# Binder replacements at the basic face of a bacterial ribonuclease P protein

The target was the protein component of ribonuclease P from Spirochaetia; the sequence may represent one domain of it. In bacteria, this small protein works with a catalytic RNA to trim precursor transfer RNAs.

Target sequence: MSSSYGYQEWSQSAESPSKQRTSCSQCFRSGIPQIISSIKRATLKGKNAFSELFARGRRYQARFTAIRALAVDDSESRFAFCVSRKTGNAVVRNRIRRKCRVSLEPLIPQMPPGWHIALFPNRAWTDLPPEKGTRELEWLLRKAGIQLVASPEKQPDT

The site centred on a target helix carrying Lys47, Asn48, Phe50, Ser51, Phe54, Ala55 and Arg56. Beside it lay a loop at residues 43–46, strand residues including Arg59, Arg68, Cys82 and Phe120, and a basic stretch formed by Arg85, Lys86, Arg93 and Arg97. The site thus combined exposed hydrophobic side chains with many positive charges.

The binder was a 64-residue minibinder with three helices and a C-terminal loop. The starting design served as the first template, and each variant was compared with the template of the moment. All structures and binding effects came from computer modelling; nothing was measured in the laboratory.

Starting design: SARRERIFRRGLRRFNRALDRGDLAAAERAMRRMLRRMGVDVTDDEFNAFMRAVRNGEYADEDD

Modelled complex:
């Protein structure tokens, strides 16, 4: 269980932290701590949870990415990034993992609770523009039956 | 679904025990057997990506 309903507390005052974008300026100065914090809280934790996701999740395939998605009893939705050794060496795999995370970031605030998702990006992510990656991931999530809550302003989580 | 739950729990226990003793070949066999018995269709790429993530502890960690 996520240690804080801090995400819930974030939306408590306005269902979104829209009062001020102070987090963005701090994020910019300190290497994007707001984005890093969101990724940490949206990261799938635990070998057993990951094994369950792999064994029980439904698979969906797109051009550059496969996912496995599993509906779970979790107050959050969480993601794991799985890059095969076939895609390249460790440097290439880490780069692909990072690019995939960047493309996912705009979708995290739109996620309903209760989903665990493993992403399997292929090597084409090395050249994929972030916005194309985001569109593919959004399509996959919707294909999995995940009802993304439209962000009213599409504010970047930079 | 009770049947699939039992298969999953037994398979996971065998998988974790093999990992705990460092027997990666046995862990891989346990996971493949569990997936087969549960009727889970996986590609070799997906399976290898999963095993690498588990082996390297890449499923929850990030460096600041």

## 1. Asparagine 48 to aspartate

Binder residue 48 sits on helix 3. In the template, Asn48 had no lasting contact with the target, although target residues Ser84 and Arg85 were nearby. The replacement was predicted to boost binding strongly, and it became the new template. The Asp48 side chain hydrogen-bonded to the backbone of target Arg85 and lay against Ser84 and Arg85. A salt bridge between binder Asp64 and target Lys40 disappeared. A negative charge probably suited these basic surroundings better than a neutral amide.

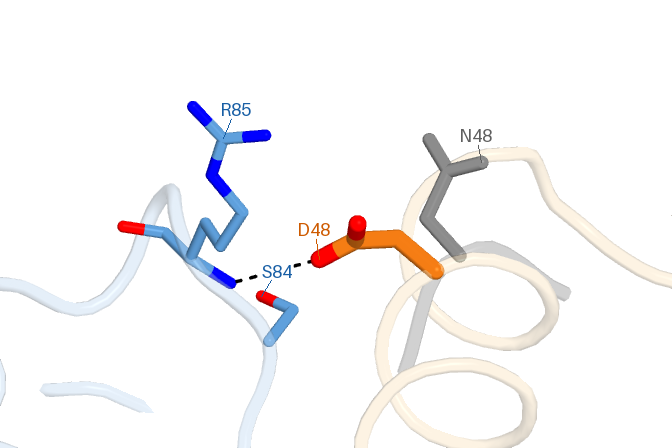
Close-up of asparagine 48 to aspartate with target Ser84 and Arg85; the old side chain is gray, the new one orange and the target's residues blue. Throughout, dashed lines are the polar contacts of just the one model drawn; the text follows the consensus of the predictions, so the two can differ.

## 2. Glutamate 58 to aspartate

Binder Glu58, in the loop after helix 3, made only light contact with target Phe81, Arg93 and Arg97. The replacement kept the negative charge on a shorter side chain. Predicted binding was essentially unchanged, so the template stayed as it was. Asp58 still grazed Phe81 and Arg97 but no longer reached Arg93. With only weak contacts before and after, there was probably little to gain or lose.

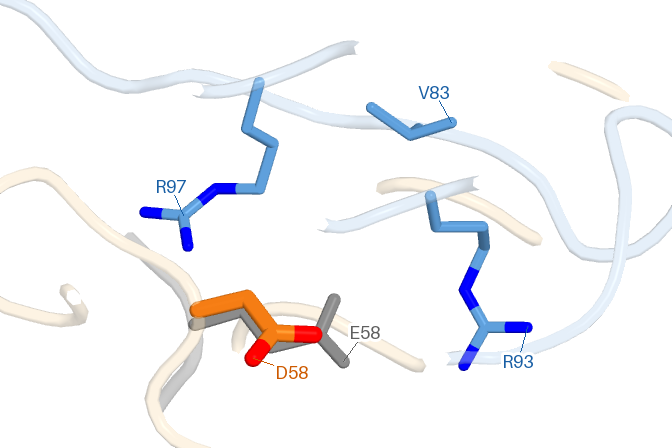
Close-up of glutamate 58 to aspartate with target Val83, Arg93 and Arg97.

## 3. Methionine 31 to glutamate, aspartate 48 to glutamate

Binder Met31, on helix 2, lightly touched target Ser51 and Phe54. Asp48, on helix 3, held the Arg85 backbone and lay against Ser84 and Arg85. The pair was predicted to diminish binding, and the template was retained. Glu31 gained a hydrogen bond to target Ser51, while Glu48 kept its bond to the Arg85 backbone but lost Ser84. Binder Val54 also moved away from target Lys47. The longer acid at 48 may have fitted less well, but the two replacements cannot be separated.

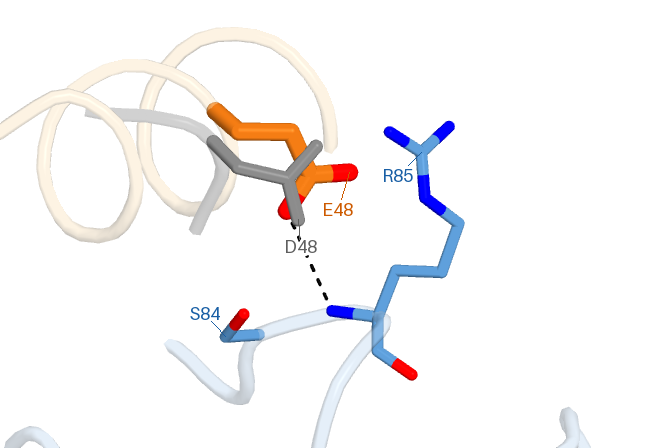
Close-up of aspartate 48 to glutamate with target Ser84 and Arg85.

## 4. Alanine 49 to leucine

Binder Ala49, on helix 3, nestled against target Cys82, Val83, Ser84 and Phe120. The replacement put a much larger side chain there. It was predicted to diminish binding strongly and was not carried forward. Leu49 touched the same four residues, but the whole binder shifted, and binder Asp45 picked up a hydrogen bond to target Ser84. The likeliest reason is size: the space that held alanine probably could not take leucine without moving the binder.

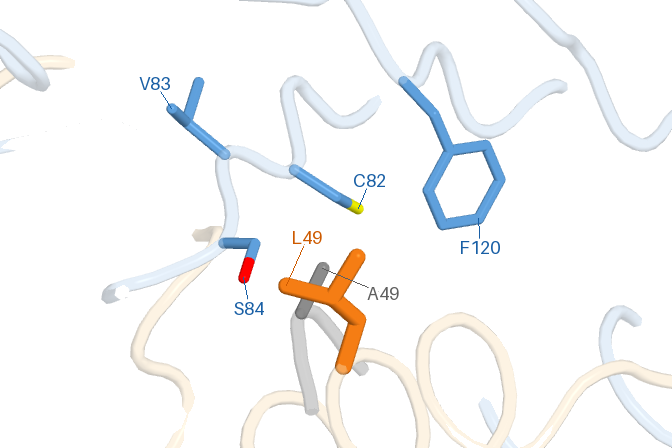
Close-up of alanine 49 to leucine with target Cys82, Val83, Ser84 and Phe120.

## 5. Leucine 12 to phenylalanine

Binder Leu12, on helix 1, rested against target Asn48. Phenylalanine offered a bulkier, aromatic alternative. The variant was predicted to diminish binding strongly, and the template was kept. Phe12 reached both Asn48 and Ser51 of the target, yet contacts elsewhere suffered: binder Met38 left target Ala55, and binder Glu46 exchanged contact with Phe54 for contact with Arg59. The added bulk probably disturbed the neighbouring fit more than its extra contact repaid.

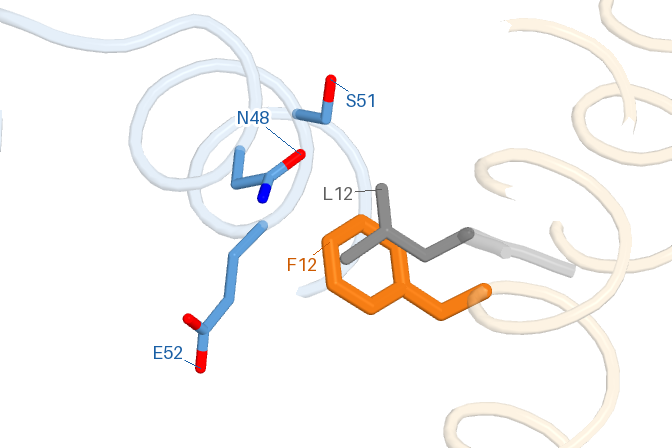
Close-up of leucine 12 to phenylalanine with target Asn48, Ser51 and Glu52.

## 6. Leucine 35 to phenylalanine

Binder Leu35, on helix 2, lay against target Phe54 and Ala55. The replacement again exchanged a branched aliphatic side chain for an aromatic one. It was predicted to diminish binding strongly and was set aside. Phe35 still met Phe54 and Ala55, but the binder shifted. Binder Phe15, Met31 and Val40 gained contacts with target Lys47, Ser51 and Ala55 respectively, whereas binder Glu46 and Phe47 lost Phe54. The larger ring was probably accommodated only at the expense of helix 3.

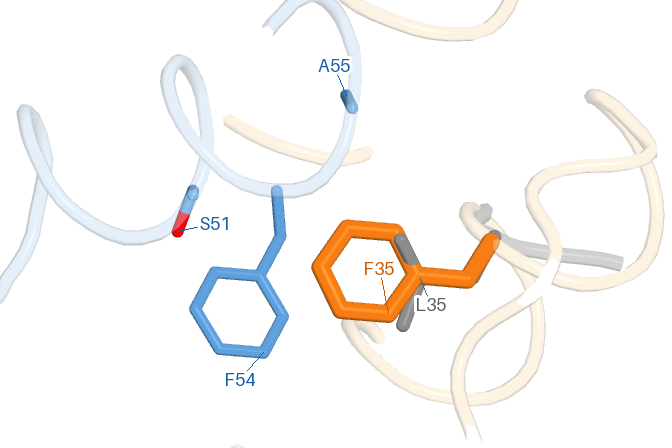
Close-up of leucine 35 to phenylalanine with target Ser51, Phe54 and Ala55, the old binder laid onto the new pose.

## 7. Phenylalanine 50 to tyrosine, arginine 52 to glutamate, glutamate 58 to aspartate

Binder Phe50, on helix 3, lay against target Phe50, Ser51 and Phe54. On the same helix, Arg52 sat against Arg85 and close to Arg93, both of like charge. Glu58, in the following loop, had only light contacts. Together, the replacements were predicted to boost binding, and all three entered the new template.

Tyr50 kept its predecessor's contacts and added a hydrogen bond to target Ser51. Glu52 formed a salt bridge with Arg93, and Asp58 formed one with Arg97. The binder shifted, with Asp48 gaining a hydrogen bond to Ser84 and Val54 losing Lys47. Replacing like charges with opposite ones is a plausible source of the gain, though the three effects were not isolated.

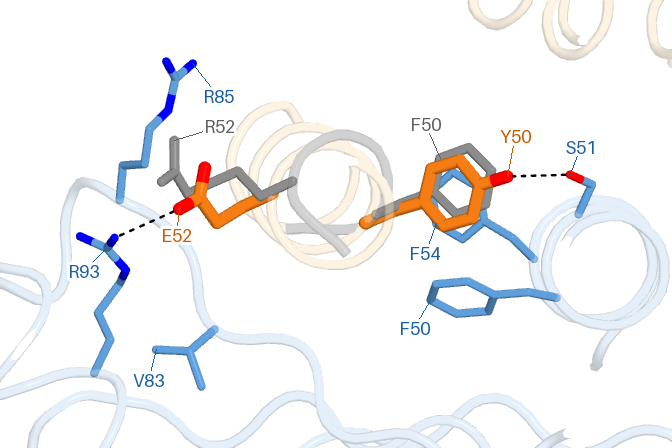
Close-up of phenylalanine 50 to tyrosine and arginine 52 to glutamate with target Phe50, Ser51, Phe54, Val83, Arg85 and Arg93.

## 8. Aspartate 48 to asparagine

In this template, binder Asp48 hydrogen-bonded to target Ser84 and to the Arg85 backbone, and also formed a salt bridge with Arg85. The replacement removed its charge while keeping a similar size. It was predicted to diminish binding strongly, so aspartate was retained. Asn48 only skimmed target Ser84 and Lys86, and the hydrogen bonds and salt bridge were gone. The negative charge was probably the important feature.

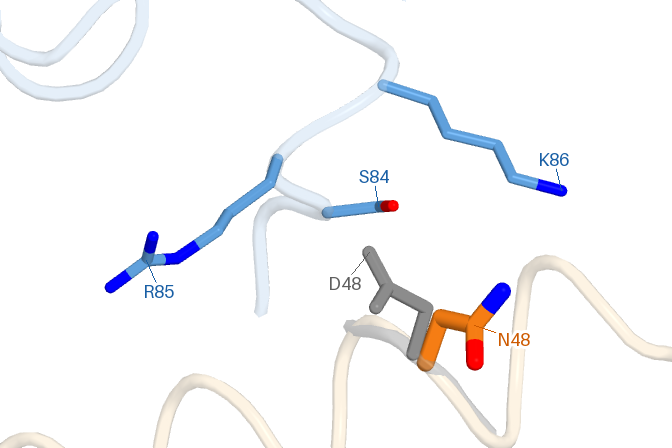
Close-up of aspartate 48 to asparagine with target Ser84, Arg85 and Lys86.

## 9. Tyrosine 59 to aspartate

Binder Tyr59, in the C-terminal loop, rested against target Gly46, Lys47 and Phe50. Aspartate replaced its aromatic ring with a small acid. The variant was predicted to diminish binding strongly and was not carried forward. Asp59 made no lasting contact, the binder shifted, and the salt bridge between binder Asp58 and target Arg97 was lost. The small side chain probably could not replace the broad surface of tyrosine.

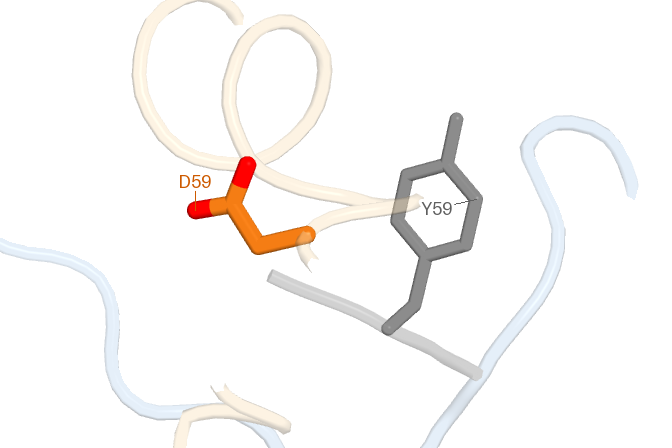
Close-up of tyrosine 59 to aspartate, the old binder laid onto the new pose, with no target residue close enough to be drawn.

## 10. Tyrosine 50 to histidine

Binder Tyr50, on helix 3, lay against target Phe50, Ser51 and Phe54 and hydrogen-bonded to Ser51. Histidine preserved an aromatic ring but made it smaller and more polar. Binding was predicted to diminish strongly, and the template did not change. His50 still met all three target residues but lost the hydrogen bond. Nearby, binder Asp48 lost its close packing with Arg85, and Val54 lost Phe50. A polar ring was probably a poorer match for the two target phenylalanines.

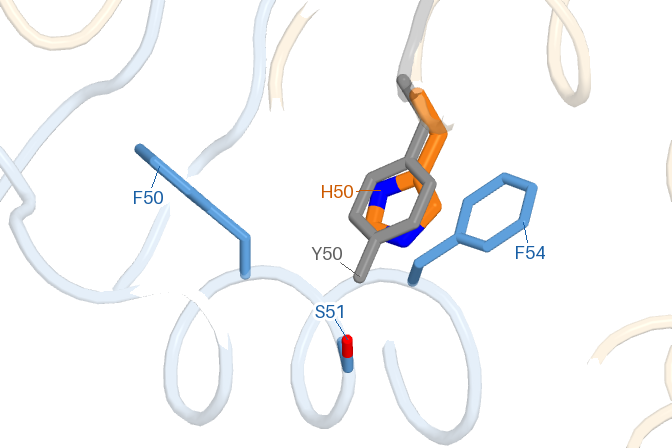
Close-up of tyrosine 50 to histidine with target Phe50, Ser51 and Phe54.

## 11. Valine 40 to lysine, valine 42 to phenylalanine, alanine 60 to aspartate

Binder Val40, in the loop between helices 2 and 3, lightly touched target Phe54, Ala55 and Arg68. Val42, in the same loop, lay firmly against Phe54. Ala60, in the C-terminal loop, contacted Thr43 and Lys45 and shared backbone hydrogen bonds with Leu44 and Gly46. The set was predicted to diminish binding and was rejected.

Lys40 gained contacts with Ala55 and Arg56 and hydrogen bonds to the backbone of Arg56 and Gly57, but it sat near the like-charged Arg68. Phe42 only grazed Phe54, and Asp60 lost its backbone bonds. These losses may have outweighed the gains, though no single replacement can be blamed.

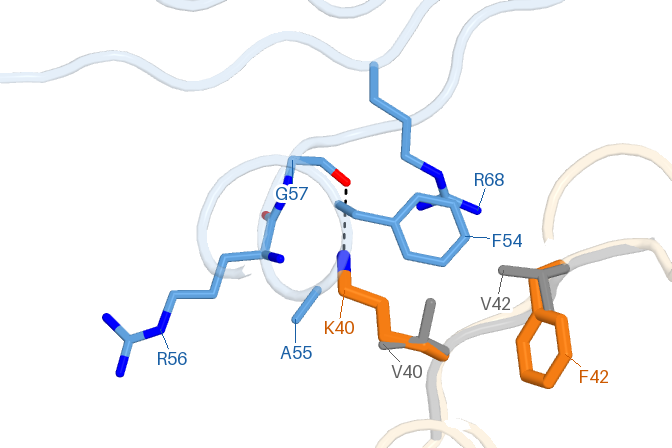
Close-up of valine 40 to lysine and valine 42 to phenylalanine with target Phe54, Ala55, Arg56, Gly57 and Arg68, the old binder laid onto the new pose.

## 12. Asparagine 16 to glutamine, tyrosine 50 to phenylalanine

Binder Asn16, on helix 1, hydrogen-bonded to target Asn48. Tyr50, on helix 3, hydrogen-bonded to Ser51 while lying against Phe50, Ser51 and Phe54. The pair was predicted to diminish binding, and both original residues stayed. Gln16 merely brushed Asn48, while Phe50 kept the hydrophobic contacts without the hydrogen bond. Binder Asp20 lost its salt bridge with target Lys47, and Tyr59 lost Gly46 and Lys47, although Val54 regained Lys47. Losing two polar contacts probably contributed, in unknown proportions.

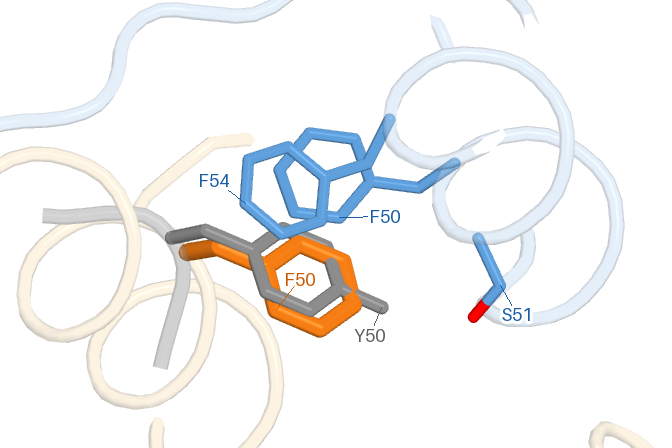
Close-up of tyrosine 50 to phenylalanine with target Phe50, Ser51 and Phe54.

## 13. Leucine 19 to valine, glutamate 28 to asparagine

Binder Leu19, on helix 1, lightly touched target Lys47. Glu28, on helix 2, had no lasting target contact. The pair was predicted to diminish binding, and the template was retained. Val19 actually lay more closely against Lys47, while Asn28 remained without contact. The contacts therefore do not explain the decline.

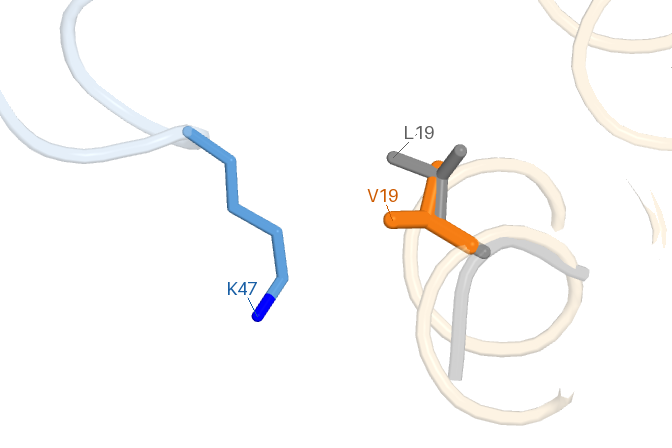
Close-up of leucine 19 to valine with target Lys47, the old binder laid onto the new pose.

## 14. Phenylalanine 47 to tryptophan, glutamate 52 to aspartate

Both binder residues sit on helix 3. Phe47 lay against target Phe54, while Glu52 lay against Arg85 and formed a salt bridge with Arg93. The pair was predicted to diminish binding strongly, and neither replacement was kept. Trp47 only grazed Phe54, Asp52 held Arg85 but lost the salt bridge, and binder Val54 lost target Phe50. The shorter acid probably fell short of Arg93, but the share owed to tryptophan is unknown.

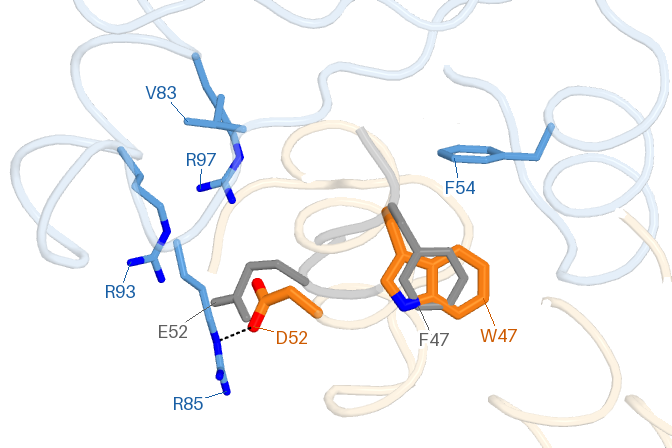
Close-up of glutamate 52 to aspartate and phenylalanine 47 to tryptophan with target Phe54, Val83, Arg85, Arg93 and Arg97.

## 15. Phenylalanine 47 to methionine, aspartate 61 to glutamate

Binder Phe47, on helix 3, lay against target Phe54. Asp61, in the C-terminal loop, had no lasting target contact. The pair was predicted to boost binding, and both replacements entered the new template. Met47 kept its place against Phe54, and Glu61 remained without contact. Binder Met31 now met Phe54 as well, while Met38 lost Ala55 and Arg55 came near the like-charged Arg93. Flexible methionine may have fitted more easily than a rigid ring, although the pair was not separated.

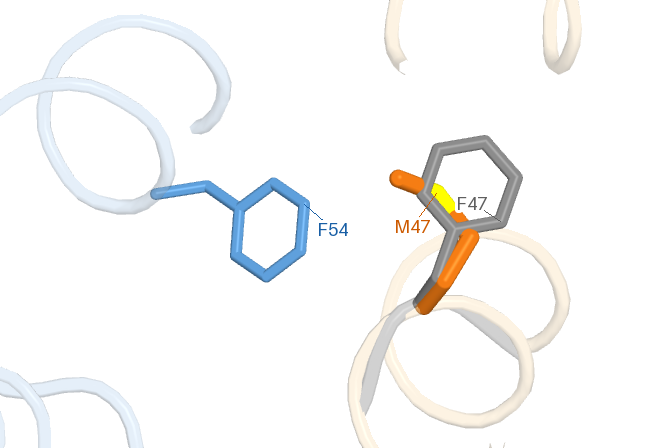
Close-up of phenylalanine 47 to methionine with target Phe54.

## 16. Methionine 47 to tyrosine

Binder Met47 lay against target Phe54 from helix 3. Tyrosine brought back an aromatic ring, now with a hydroxyl group. The variant was predicted to diminish binding strongly, and methionine stayed. Tyr47 still met Phe54, and binder Arg55 moved from the vicinity of target Arg93 to that of Arg85. Since the main contact survived, a poorer fit of the rigid, bulkier side chain is only a tentative explanation.

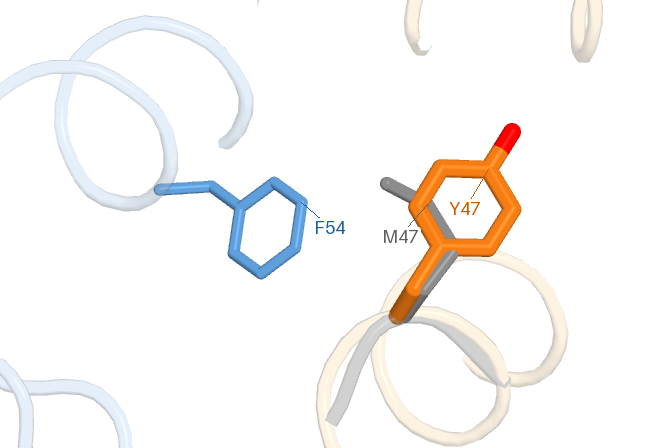
Close-up of methionine 47 to tyrosine with target Phe54.

## 17. Phenylalanine 15 to tryptophan, valine 42 to isoleucine, tyrosine 59 to lysine

Binder Phe15, on helix 1, grazed target Ser51. Val42, in the loop before helix 3, lay against Phe54, and Tyr59, in the C-terminal loop, covered Gly46, Lys47 and Phe50. The set was predicted to diminish binding strongly and was rejected.

Trp15 gained contact with Lys47 and a hydrogen bond to its backbone, and Ile42 kept Phe54. Lys59, however, made no lasting contact, and binder Tyr50 lost Ser51. The loss of the aromatic ring at 59 probably mattered, but the other replacements may have contributed.

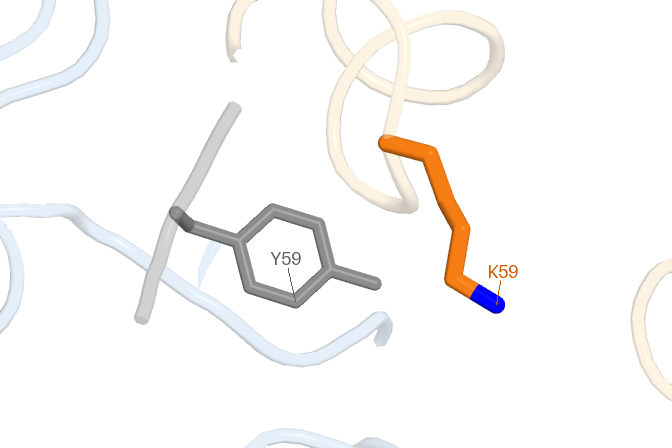
Close-up of tyrosine 59 to lysine, the old binder laid onto the new pose, with no target residue close enough to be drawn.

## 18. Methionine 34 to phenylalanine, alanine 60 to valine, glutamate 62 to arginine

Binder Met34, on helix 2, lightly touched target Ala55. In the C-terminal loop, Ala60 contacted Thr43 and Lys45 and shared backbone hydrogen bonds with Leu44 and Gly46, while Glu62 lay against Lys45. The set was predicted to diminish binding strongly, leaving the template in place.

Phe34 met Ala55 more fully, and binder Glu52 gained a salt bridge with Arg85. However, Val60 kept only Lys45 and lost the backbone bonds, and Arg62 had no lasting contact. Placing a positive charge near Lys45 was probably unfavourable, but the effects cannot be divided.

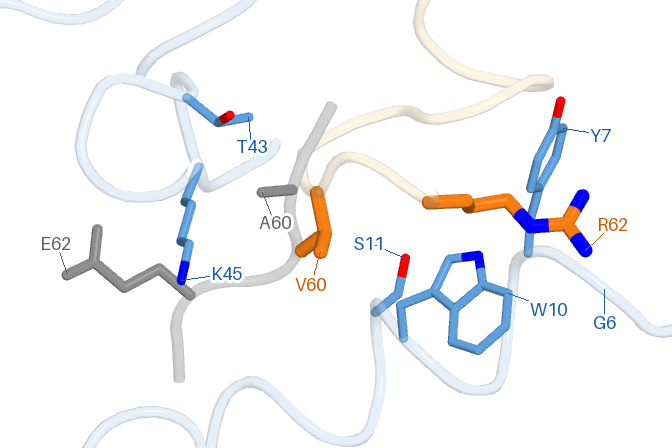
Close-up of alanine 60 to valine and glutamate 62 to arginine with target Gly6, Tyr7, Trp10, Ser11, Thr43 and Lys45, the old binder laid onto the new pose.

## The best design

The best design was the template established by variant 15. It differed from the starting design by Asp48, Tyr50, Glu52, Asp58, Met47 and Glu61, and was predicted to bind far more strongly.

Final design: SARRERIFRRGLRRFNRALDRGDLAAAERAMRRMLRRMGVDVTDDEMDAYMEAVRNGDYAEEDD

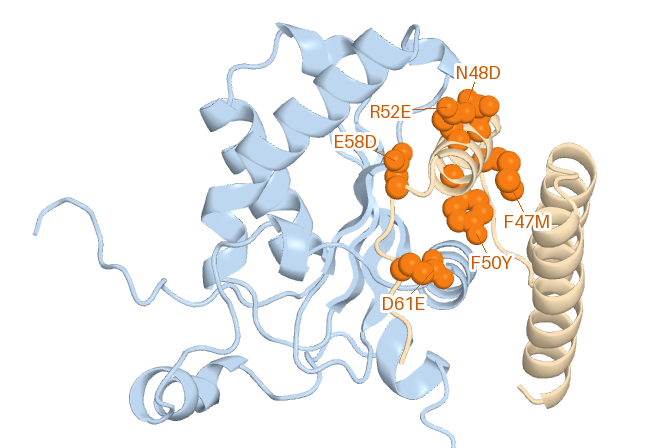
The whole final complex, with the target pale blue, the binder pale orange and the side chains that differ from the start shown as orange spheres.

## What this target wants from a binder

The predictions favor a binder whose third helix joins hydrophobic contacts to well-placed negative charges. Position 48 carries the clearest lesson: aspartate beside target Ser84 and Arg85 was strongly preferred to asparagine in both directions of exchange. Glutamate there is doubtful, having been tried only alongside another replacement. Glutamate at 52 appears to suit Arg93, and an acid at 58 can address Arg97, but their separate contributions to the improved design remain unknown.

Against target Phe50, Ser51 and Phe54, position 50 favors tyrosine, which combines an aromatic surface with a hydrogen bond. Histidine was clearly poorer; the evidence against phenylalanine is less direct. Position 47 favors methionine over tyrosine, while its advantage over phenylalanine was seen only in a pair. Position 59 needs a broad side chain such as tyrosine: aspartate alone failed in the predictions, and lysine fared badly within a set.

Close-fitting positions should stay modest in size. Leucine was preferred to phenylalanine at 12 and 35, and alanine to leucine at 49. At 60, alanine's backbone bonds to the target loop seem worth protecting, though both alternatives were tested in sets. Overall, the predictions advise against extra bulk in snug places, loss of the acid at 48, and new positive charges facing this basic surface. More contact alone is not a reliable guide, since several variants gained contacts yet were predicted to bind less well.